# Stepwise mutation of an antibody Fv against a putative bacterial transcriptional regulator

The target was a putative transcriptional regulator from Bacteria.

Target sequence: MSHLSYKKLWKRLIDLDLTKTQLREGAGISTSTMSRLKVGSNVNTEVIVKICDYLSCRVEDICELEKSE

Starting antibody Fv, heavy chain (HC) and light chain (LC), each numbered sequentially: VH: EVQLVESGGGVVQPGRSLRLSCAASGFTFSDHWMHWVRQAPGKGLEWVAVIGADGSMKYYADSVKGRFTISRDNSKSTLYLQMNNLRAEDTAVYYCARRLQYYGGLYWRANVHLDYWGQGTLVTVSS VL: QSVLTQPPSVSAAPGQKVTISCSGSSSNIGVKAVSWYQQLPGTAPKLLIYDNSERPSGIPDRFSGSKSGTSATLGITGLQTGDEADYYCGTWELKLNAYVFGGGTKLTVL

This is the structural model for those sequences.
Amino acid sequence: MSHLSYKKLWKRLIDLDLTKTQLREGAGISTSTMSRLKVGSNVNTEVIVKICDYLSCRVEDICELEKSE
Amino acid sequence: EVQLVESGGGVVQPGRSLRLSCAASGFTFSDHWMHWVRQAPGKGLEWVAVIGADGSMKYYADSVKGRFTISRDNSKSTLYLQMNNLRAEDTAVYYCARRLQYYGGLYWRANVHLDYWGQGTLVTVSS
Amino acid sequence: QSVLTQPPSVSAAPGQKVTISCSGSSSNIGVKAVSWYQQLPGTAPKLLIYDNSERPSGIPDRFSGSKSGTSATLGITGLQTGDEADYYCGTWELKLNAYVFGGGTKLTVL
């Protein structure tokens, strides 16, 4: 089964020299939601919209489908 | 026909508080993110704060964090700035500004453009 | 010192052209759209350019904007004495979660 990977999001933060705390505060998402993103758990699609608006990027710039083990 | 009218400015002593209001008309206030921008006499523009359309998201300049609170009452089409523990460096004309809402560009909601400004209200903080 | 750097002043004769630069970084101009604001003497600022290069209704096409990399440029052609004003660039800064203005540029029409 496939899952969403947020590896692209973390790389983009590194490229922009942004911390996860700056992303969380700037995009207006909760600490619990941030924890879910870190481990690749499901999040509301609104969270993806908030992140893309904050970073001025497309959905495919922050996530992709990946095969589960 | 868009109008933004600030009020509540005046002369106050350091350490005191003041509450600014901005009355909005000519547009659907509850659709727009709203900003405060100030300008010290003879100086440039300094952004102060923003509040989201539903009031849930707020951001502040570092120079005012912990002292100023932005708020809004969508039923009265009014924006507010509560300014506590005022300092001499807070002396400025305070402008209310509306964030542009437009169609076009991929990330239009995230980009900030201040399309209408009020006339400003002067706050003077002096002994 | 501003996050966004503008020249403090520019000048030119009526009918001439000027450009005003705005220099930023990858966490502001490099990733966010730029606005330009005109402030005529004794008045509130007015939006002149948005989304890097778009003009609001009522702004003549002799005002233009562009962005390249981490820099933005305001162009004004056919200068008129009524263009004497302060001009500010503005954009969002991701690292601060704040809107930032340049220091402003005073335009004098000689």

The structures, and the ranking of each mutation's effect, were computed with a structure prediction model by comparing its scores for the interface; nothing was measured.

Step 1. The first mutations were HC Ala110 to Thr and LC Leu94 to Val, and together they ranked lower than the starting design. HC Ala110, in CDR-H3, had packed against target Asp53. LC Leu94, in CDR-L3, had rested on target Leu18 and Tyr54, while its backbone hydrogen-bonded to Tyr54. The model did not settle on a placement for the double mutant, so its new contacts are unknown. Valine is smaller than leucine and may have filled the space beside Leu18 and Tyr54 less well, but the threonine could equally have been responsible. The starting design was kept.

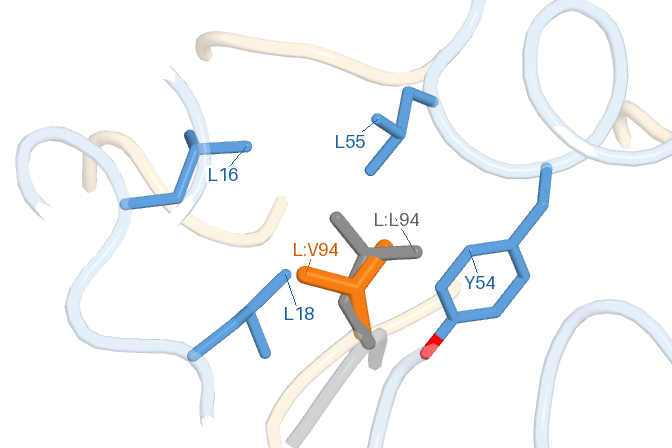
Close-up of LC Leu94 to Val, with the old side chain in gray, the new one in orange and target residues Leu16, Leu18, Tyr54 and Leu55 in blue. Only one of the repeated predictions is pictured each time, with dashes for its possible hydrogen bonds; some don't hold up in repeat predictions, and the text doesn't count them.

Step 2. HC Tyr107 to Gly and LC Leu94 to Trp were introduced into the starting design, and the pair is predicted to bind more weakly. HC Tyr107, in CDR-H3, had packed on target Ser56, Cys57 and Arg58, and its side chain had hydrogen-bonded to the backbone of Cys57 and Arg58. Glycine has no side chain with which to do either. At LC position 94 the bulky tryptophan may have been too large for the site leucine had occupied. No reliable pose was obtained, and the two effects cannot be separated. The starting design remained the best.

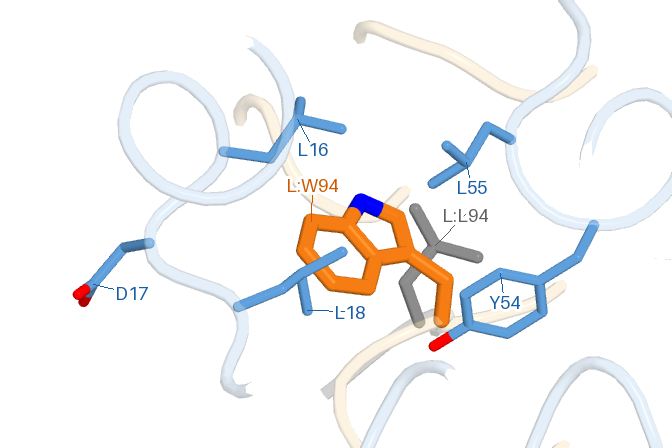
Close-up of LC Leu94 to Trp, laid onto the earlier design's pose, with target residues Leu16, Asp17, Leu18, Tyr54 and Leu55.

Step 3. Here HC Tyr59 and HC Tyr107 were both changed to Leu. The double mutation is predicted to be tolerated, ranking about level with the starting design, which was retained. HC Tyr59, in CDR-H2, had packed on target Gly26 and hydrogen-bonded through its side chain to the backbone of Glu25 and Gly26. Leu59 only grazed Glu25, and Leu107 only grazed Asp53, so the contacts of both tyrosines were largely gone. Leucine cannot form the side-chain hydrogen bonds of tyrosine. Contacts gained elsewhere may have compensated: HC Met57 now packed on Gly26, and the backbone of LC Val31 hydrogen-bonded to Ser56.

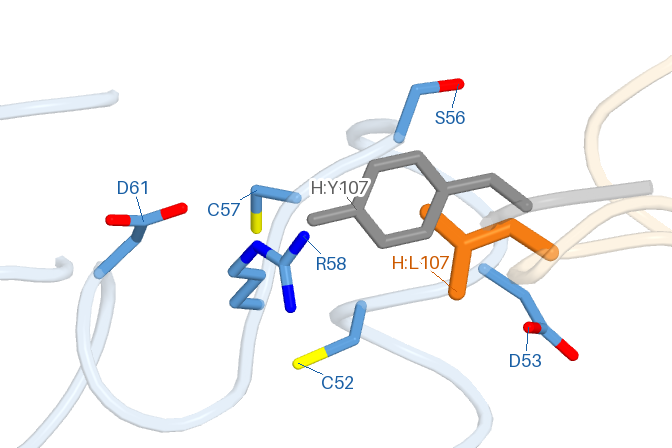
Close-up of HC Tyr107 to Leu, with target residues Cys52, Asp53, Ser56, Cys57, Arg58 and Asp61.

Step 4. LC Lys32 to Ser and LC Leu94 to Trp were then tried together, and the variant came out behind the starting design in the prediction. LC Lys32, in CDR-L1, had used its side chain to hydrogen-bond to the backbone of target Asp53 and Tyr54 and to Ser56. Serine is much shorter and uncharged, so it probably could not span the same distance. Tryptophan at LC position 94 again replaced a smaller side chain beside Leu18 and Tyr54. The variant's pose was not resolved, so neither mutation can be singled out, and the starting design was carried on.

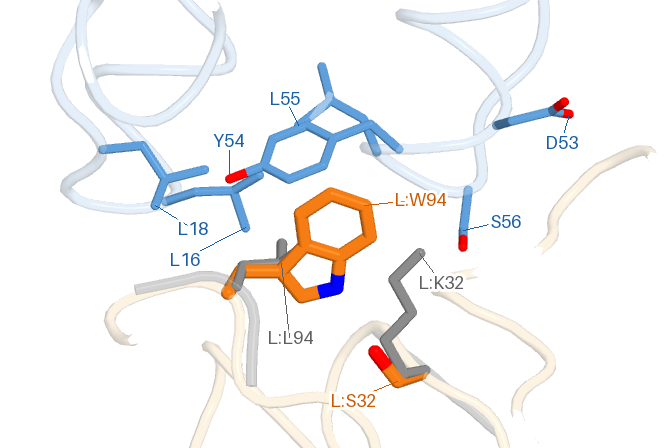
Close-up of LC Leu94 to Trp and LC Lys32 to Ser, laid onto the earlier design's pose, with target residues Leu16, Leu18, Asp53, Tyr54, Leu55 and Ser56.

Step 5. HC Met57 to Gln and HC Leu100 to Arg made no clear difference to the ranking, and the starting design stayed in place. HC Met57, in CDR-H2, had lain at the edge of the interface, lightly touching target Gly26, Ala27 and Gly28, and Gln57 touched the same three residues just as lightly. HC Leu100, in CDR-H3, had no lasting contact with the target, and neither did Arg100. Side chains with so little contact would be expected to matter little, which agrees with the result.

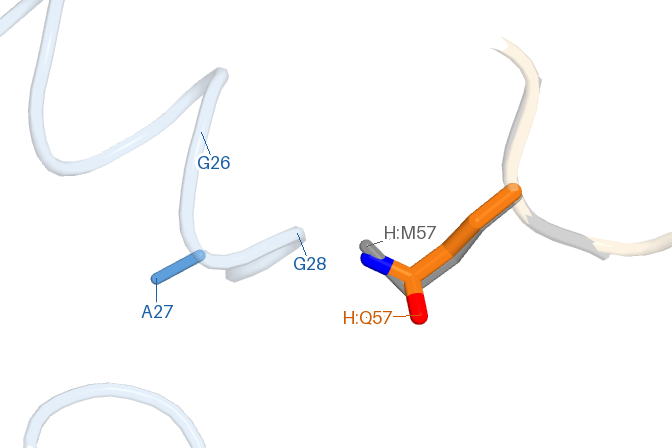
Close-up of HC Met57 to Gln, with target residues Gly26, Ala27 and Gly28.

Step 6. The next variant carried HC Leu106 to Phe and LC Leu94 to Tyr, and it ranked lower than the starting design. HC Leu106, in CDR-H3, had packed against target Arg58, while LC Leu94 had kept its place on Leu18 and Tyr54. Both replacements are larger and aromatic. The added bulk may have been hard to accommodate, although the model gave no dependable pose to show this, nor any way of dividing the loss between the two sites. The starting design was kept.

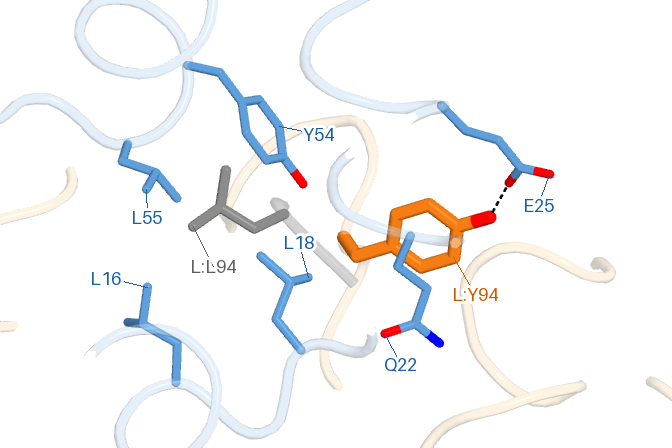
Close-up of LC Leu94 to Tyr, with target residues Leu16, Leu18, Gln22, Glu25, Tyr54 and Leu55.

Step 7. HC Tyr59 to Met and LC Lys32 to Glu are computed to be unfavorable as a pair. Methionine cannot reproduce the side-chain hydrogen bonds of HC Tyr59 to the backbone of target Glu25 and Gly26. At LC position 32, the mutation reversed the charge of a side chain that had bonded to the backbone of Asp53 and Tyr54 and to Ser56. A negative group near Asp53 would be expected to be repelled, which may explain part of the loss. The placement of the variant was uncertain, and the starting design again went forward.

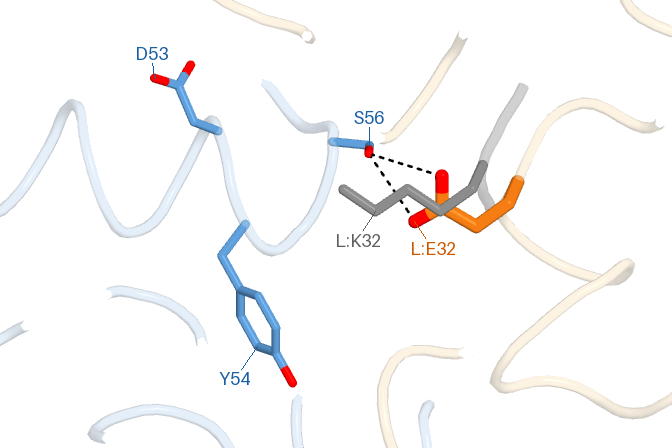
Close-up of LC Lys32 to Glu, with target residues Asp53, Tyr54 and Ser56.

Step 8. HC Leu100 to Phe and LC Ser26 to Arg followed. This variant ranks higher than the starting design and became the best design so far. LC Ser26, in CDR-L1, had only brushed target Leu16, whereas the side chain of Arg26 hydrogen-bonded to the backbone of Asp15. The longer, positively charged side chain probably suited this acidic edge of the target. HC Phe100, like the leucine before it, made no lasting contact. The gain came even though HC Tyr107 lost its contacts with Ser56 and Cys57, and the share due to each mutation was not isolated.

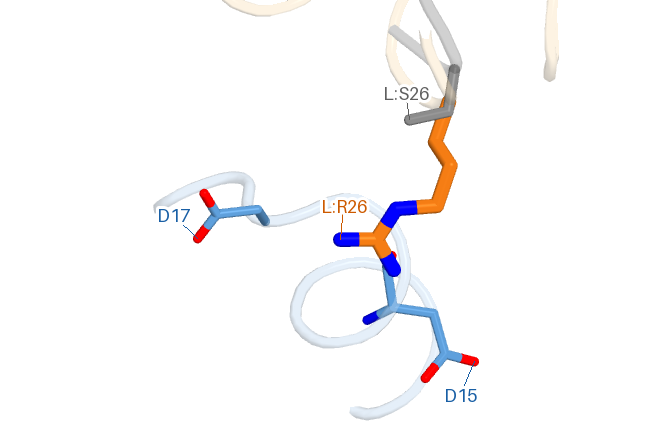
Close-up of LC Ser26 to Arg, with target residues Asp15 and Asp17.

Step 9. Three light-chain mutations were added to the new best design: Arg26 to Glu, Leu94 to Ala and Asn97 to Val. Together they are predicted to be damaging, and they were not carried forward. Arg26 had hydrogen-bonded to the backbone of target Asp15, Leu94 had packed on Leu18 and Tyr54, and the side chain of Asn97, in CDR-L3, had hydrogen-bonded to Tyr54. Each replacement removed something: glutamate reversed the charge near Asp15 and Asp17, alanine offered less surface, and valine could not hydrogen-bond through its side chain. Which loss counted most is unknown, since no firm pose was found.

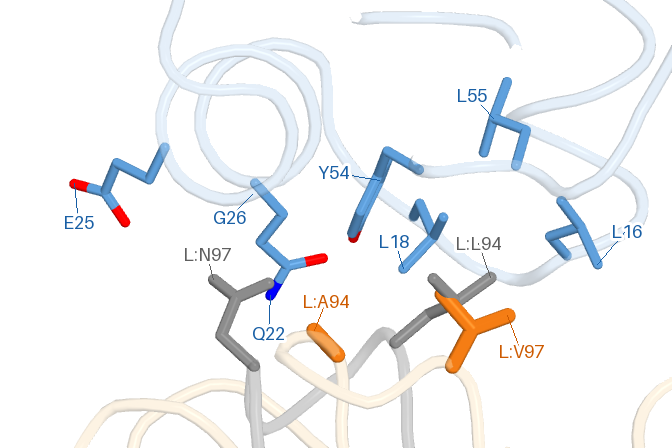
Close-up of LC Leu94 to Ala and LC Asn97 to Val, with target residues Leu16, Leu18, Gln22, Glu25, Gly26, Tyr54 and Leu55.

Step 10. HC Arg99 to Glu, HC Ala110 to Glu and LC Glu54 to Lys were combined. The triple mutant is predicted to bind much more tightly, and it replaced the best design so far. The mutated residues themselves explain little: HC Glu99 and LC Lys54, in CDR-L2, made no steady contact, and HC Glu110 only skimmed target Ser56. The binder did shift on the target, however. HC Tyr107 again packed on Ser56, Cys57 and Arg58, while HC Tyr59 gave up its contacts with Glu25 and Gly26. The improvement may have come from this new placement, but no single mutation can be credited with it.

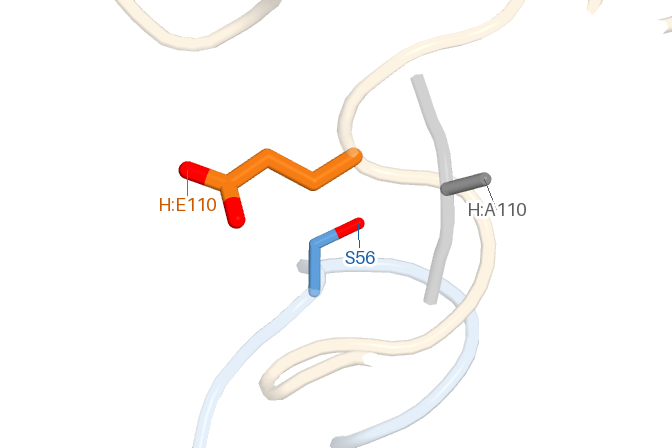
Close-up of HC Ala110 to Glu, with the old binder laid onto the new pose and target residue Ser56 shown.

Step 11. HC Glu110 to His and LC Ser27 to Leu came out behind the best design so far, which was kept. Judged by the new side chains alone, this is surprising. His110 packed on target Ser56 and hydrogen-bonded to it, and Leu27, in CDR-L1, packed on Leu16 and Leu18, where serine had made only slight contact. The binder moved again, though. HC Tyr59 recovered its bonds to the backbone of Glu25 and Gly26, but the backbone of HC Trp108 lost its hydrogen bond to Ser56, and LC Arg26 exchanged the backbone of Ile14 for that of Asp15 and no longer packed on Asp17. The new contacts apparently did not repay those losses.

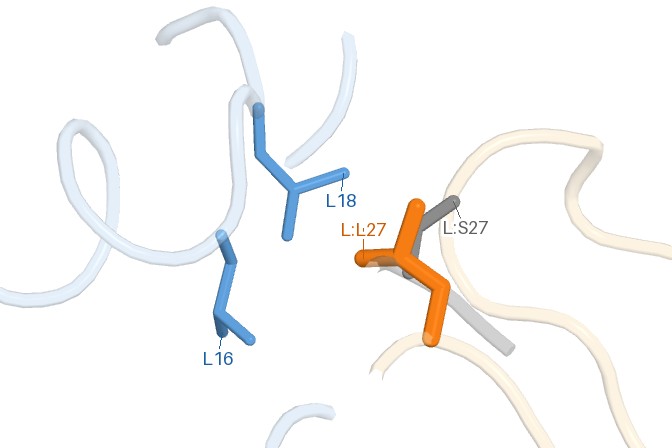
Close-up of LC Ser27 to Leu, with target residues Leu16 and Leu18.

Step 12. With LC Arg26 to Phe and LC Leu94 to Asp, the design is predicted to bind far more weakly, so the pair was dropped. In the best design so far, Arg26 formed a salt bridge with target Asp17, packed on Leu16 and Asp17, and hydrogen-bonded to the backbone of Ile14. Phenylalanine has no charge with which to pair with Asp17. Aspartate, in turn, placed a charge where leucine had packed on Leu18 and Tyr54. Either change could plausibly be costly, but the variant's pose was unclear and the two were not tested apart.

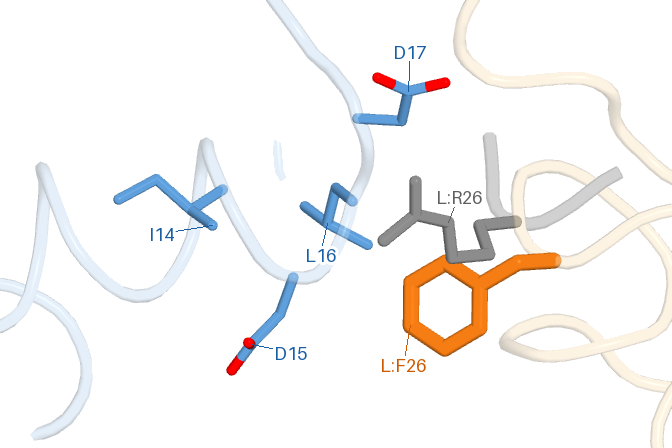
Close-up of LC Arg26 to Phe, with target residues Ile14, Asp15, Leu16 and Asp17.

Step 13. HC Glu99 to Arg and LC Arg26 to Ser, which restored the starting residue at both positions, ranked far lower than the best design so far. That design was retained. Serine is too short and has no charge to replace the salt bridge of Arg26 with target Asp17, which is a likely source of the loss. HC Glu99 had made no steady contact with the target, so the contacts do not show what its replacement contributed, and the variant itself had no trustworthy pose.

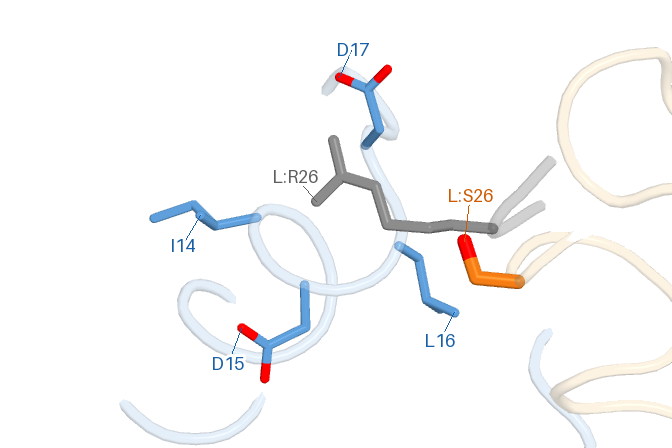
Close-up of LC Arg26 to Ser, with target residues Ile14, Asp15, Leu16 and Asp17.

Step 14. Proline was placed at two positions, HC Tyr107 and LC Asn97, and the result is computed to be strongly unfavorable. The best design so far was unchanged. HC Pro107 still packed on target Ser56 and Cys57 but no longer on Arg58. LC Asn97 had packed on Tyr54 and hydrogen-bonded through its side chain to the backbone of Gly26, whereas Pro97 kept no steady contact. Proline's side chain cannot hydrogen-bond, and its rigidity may also have disturbed both loops. The relative weight of the two sites remains open.

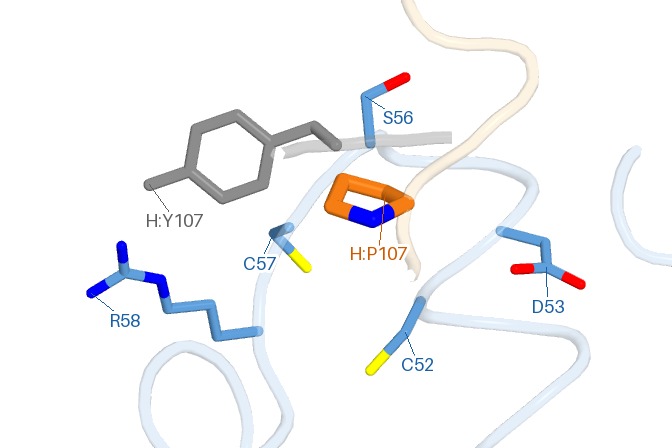
Close-up of HC Tyr107 to Pro, with target residues Cys52, Asp53, Ser56, Cys57 and Arg58.

Step 15. HC Gly105 to Ser and HC Leu106 to Arg, neighbors in CDR-H3, came out ahead in the prediction and were carried forward as the best design so far. The contacts do not account for this. Neither Gly105 nor Leu106 had been in steady contact with the target in the preceding design, and Ser105 made none either. Arg106 lay close to target Arg58, and two positive charges would normally repel each other. The gain is therefore best accepted as a prediction without a clear cause.

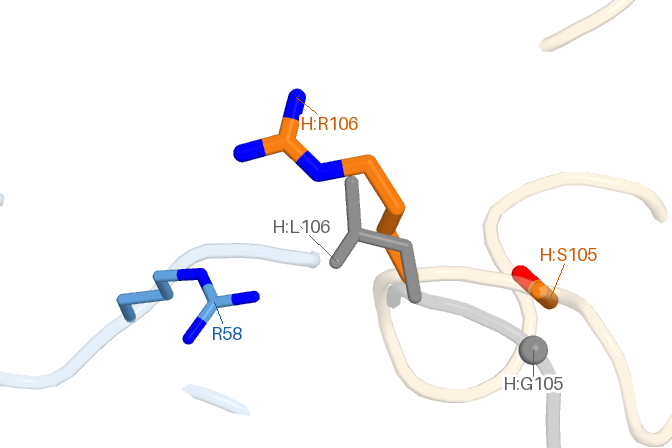
Close-up of HC Leu106 to Arg and HC Gly105 to Ser, with target residue Arg58.

Step 16. The last mutations, HC Trp108 to Lys and LC Lys95 to Ile, are predicted to be highly damaging, and they were rejected. HC Trp108, in CDR-H3, had packed on target Asp53, with its backbone hydrogen-bonded to Ser56; Lys108 scarcely met Asp53. LC Lys95, in CDR-L3, had formed a salt bridge with Asp17. Ile95 still packed on Asp17 and Leu18, and its backbone bonded to Gln22, but an uncharged side chain cannot form that salt bridge. The binder also shifted, and HC Tyr107 lost its packing on Ser56, Cys57 and Arg58. The loss probably reflects several of these changes at once.

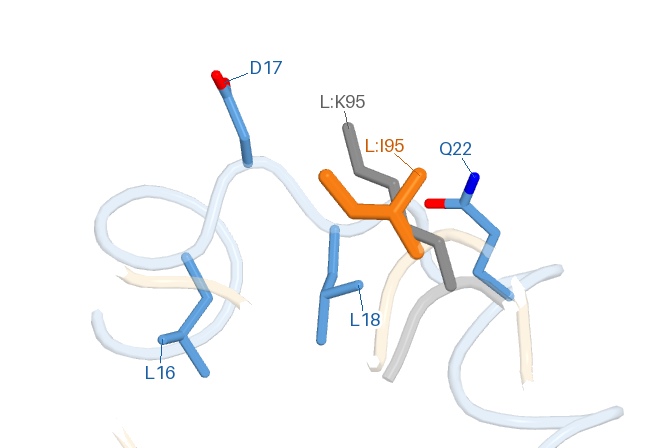
Close-up of LC Lys95 to Ile, with target residues Leu16, Asp17, Leu18 and Gln22.

The best design overall was the one reached at Step 15. It differs from the starting design by HC Arg99 to Glu, Leu100 to Phe, Gly105 to Ser, Leu106 to Arg and Ala110 to Glu, and by LC Ser26 to Arg and Glu54 to Lys. It is predicted to bind far more tightly than the starting design, with moderate confidence in its modelled interface.

Final antibody Fv: VH: EVQLVESGGGVVQPGRSLRLSCAASGFTFSDHWMHWVRQAPGKGLEWVAVIGADGSMKYYADSVKGRFTISRDNSKSTLYLQMNNLRAEDTAVYYCAREFQYYGSRYWRENVHLDYWGQGTLVTVSS VL: QSVLTQPPSVSAAPGQKVTISCSGSRSNIGVKAVSWYQQLPGTAPKLLIYDNSKRPSGIPDRFSGSKSGTSATLGITGLQTGDEADYYCGTWELKLNAYVFGGGTKLTVL

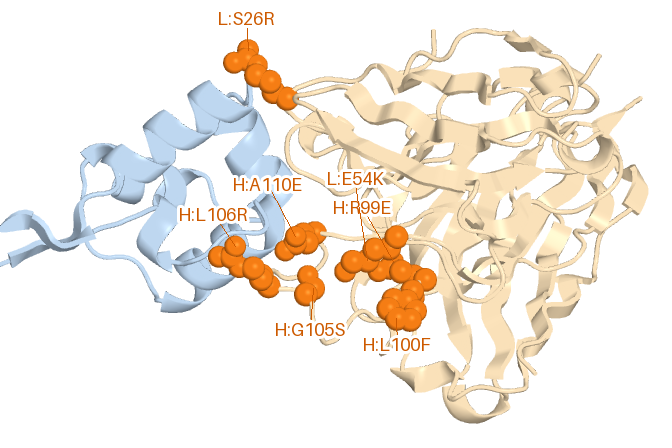
The whole final complex, with the target in pale blue, the binder in pale orange and the side chains that differ from the starting design as orange spheres.

What this target wants from a binder

The predictions favor a light chain that brings positive charge to target Asp17. LC Arg26 and Lys95 both formed salt bridges there, and every variant that removed either one ranked lower, though always alongside another mutation. Glutamate, phenylalanine and serine all fared poorly in place of Arg26. Between these charges and the heavy chain, LC position 94 favors leucine, which packs on Leu18 and Tyr54. Smaller, larger and acidic replacements all came with a loss, but never alone. LC Lys32, near Asp53 and Ser56, appears better kept long and positive, and LC Asn97 better kept able to hydrogen-bond, with the same reservation.

On the heavy chain, CDR-H3 carries most of the predicted contact. Tyr107 packs on Ser56, Cys57 and Arg58, and Trp108 on Asp53. An aromatic residue is the safer choice at both, although leucine at position 107 was tolerated in the starting design. HC Tyr59 seems less essential, since the best designs did without its contacts.

The predictions advise against acidic side chains facing Asp17 or Asp53, and against proline at HC position 107 and LC position 97. They also caution against judging a mutation by its own new contacts: His110 and Leu27 gained some and still ranked lower, while the large gain at Step 10 came with a shift of the whole binder. The benefit of HC Arg106 beside Arg58 remains unexplained and should not be taken as a general rule.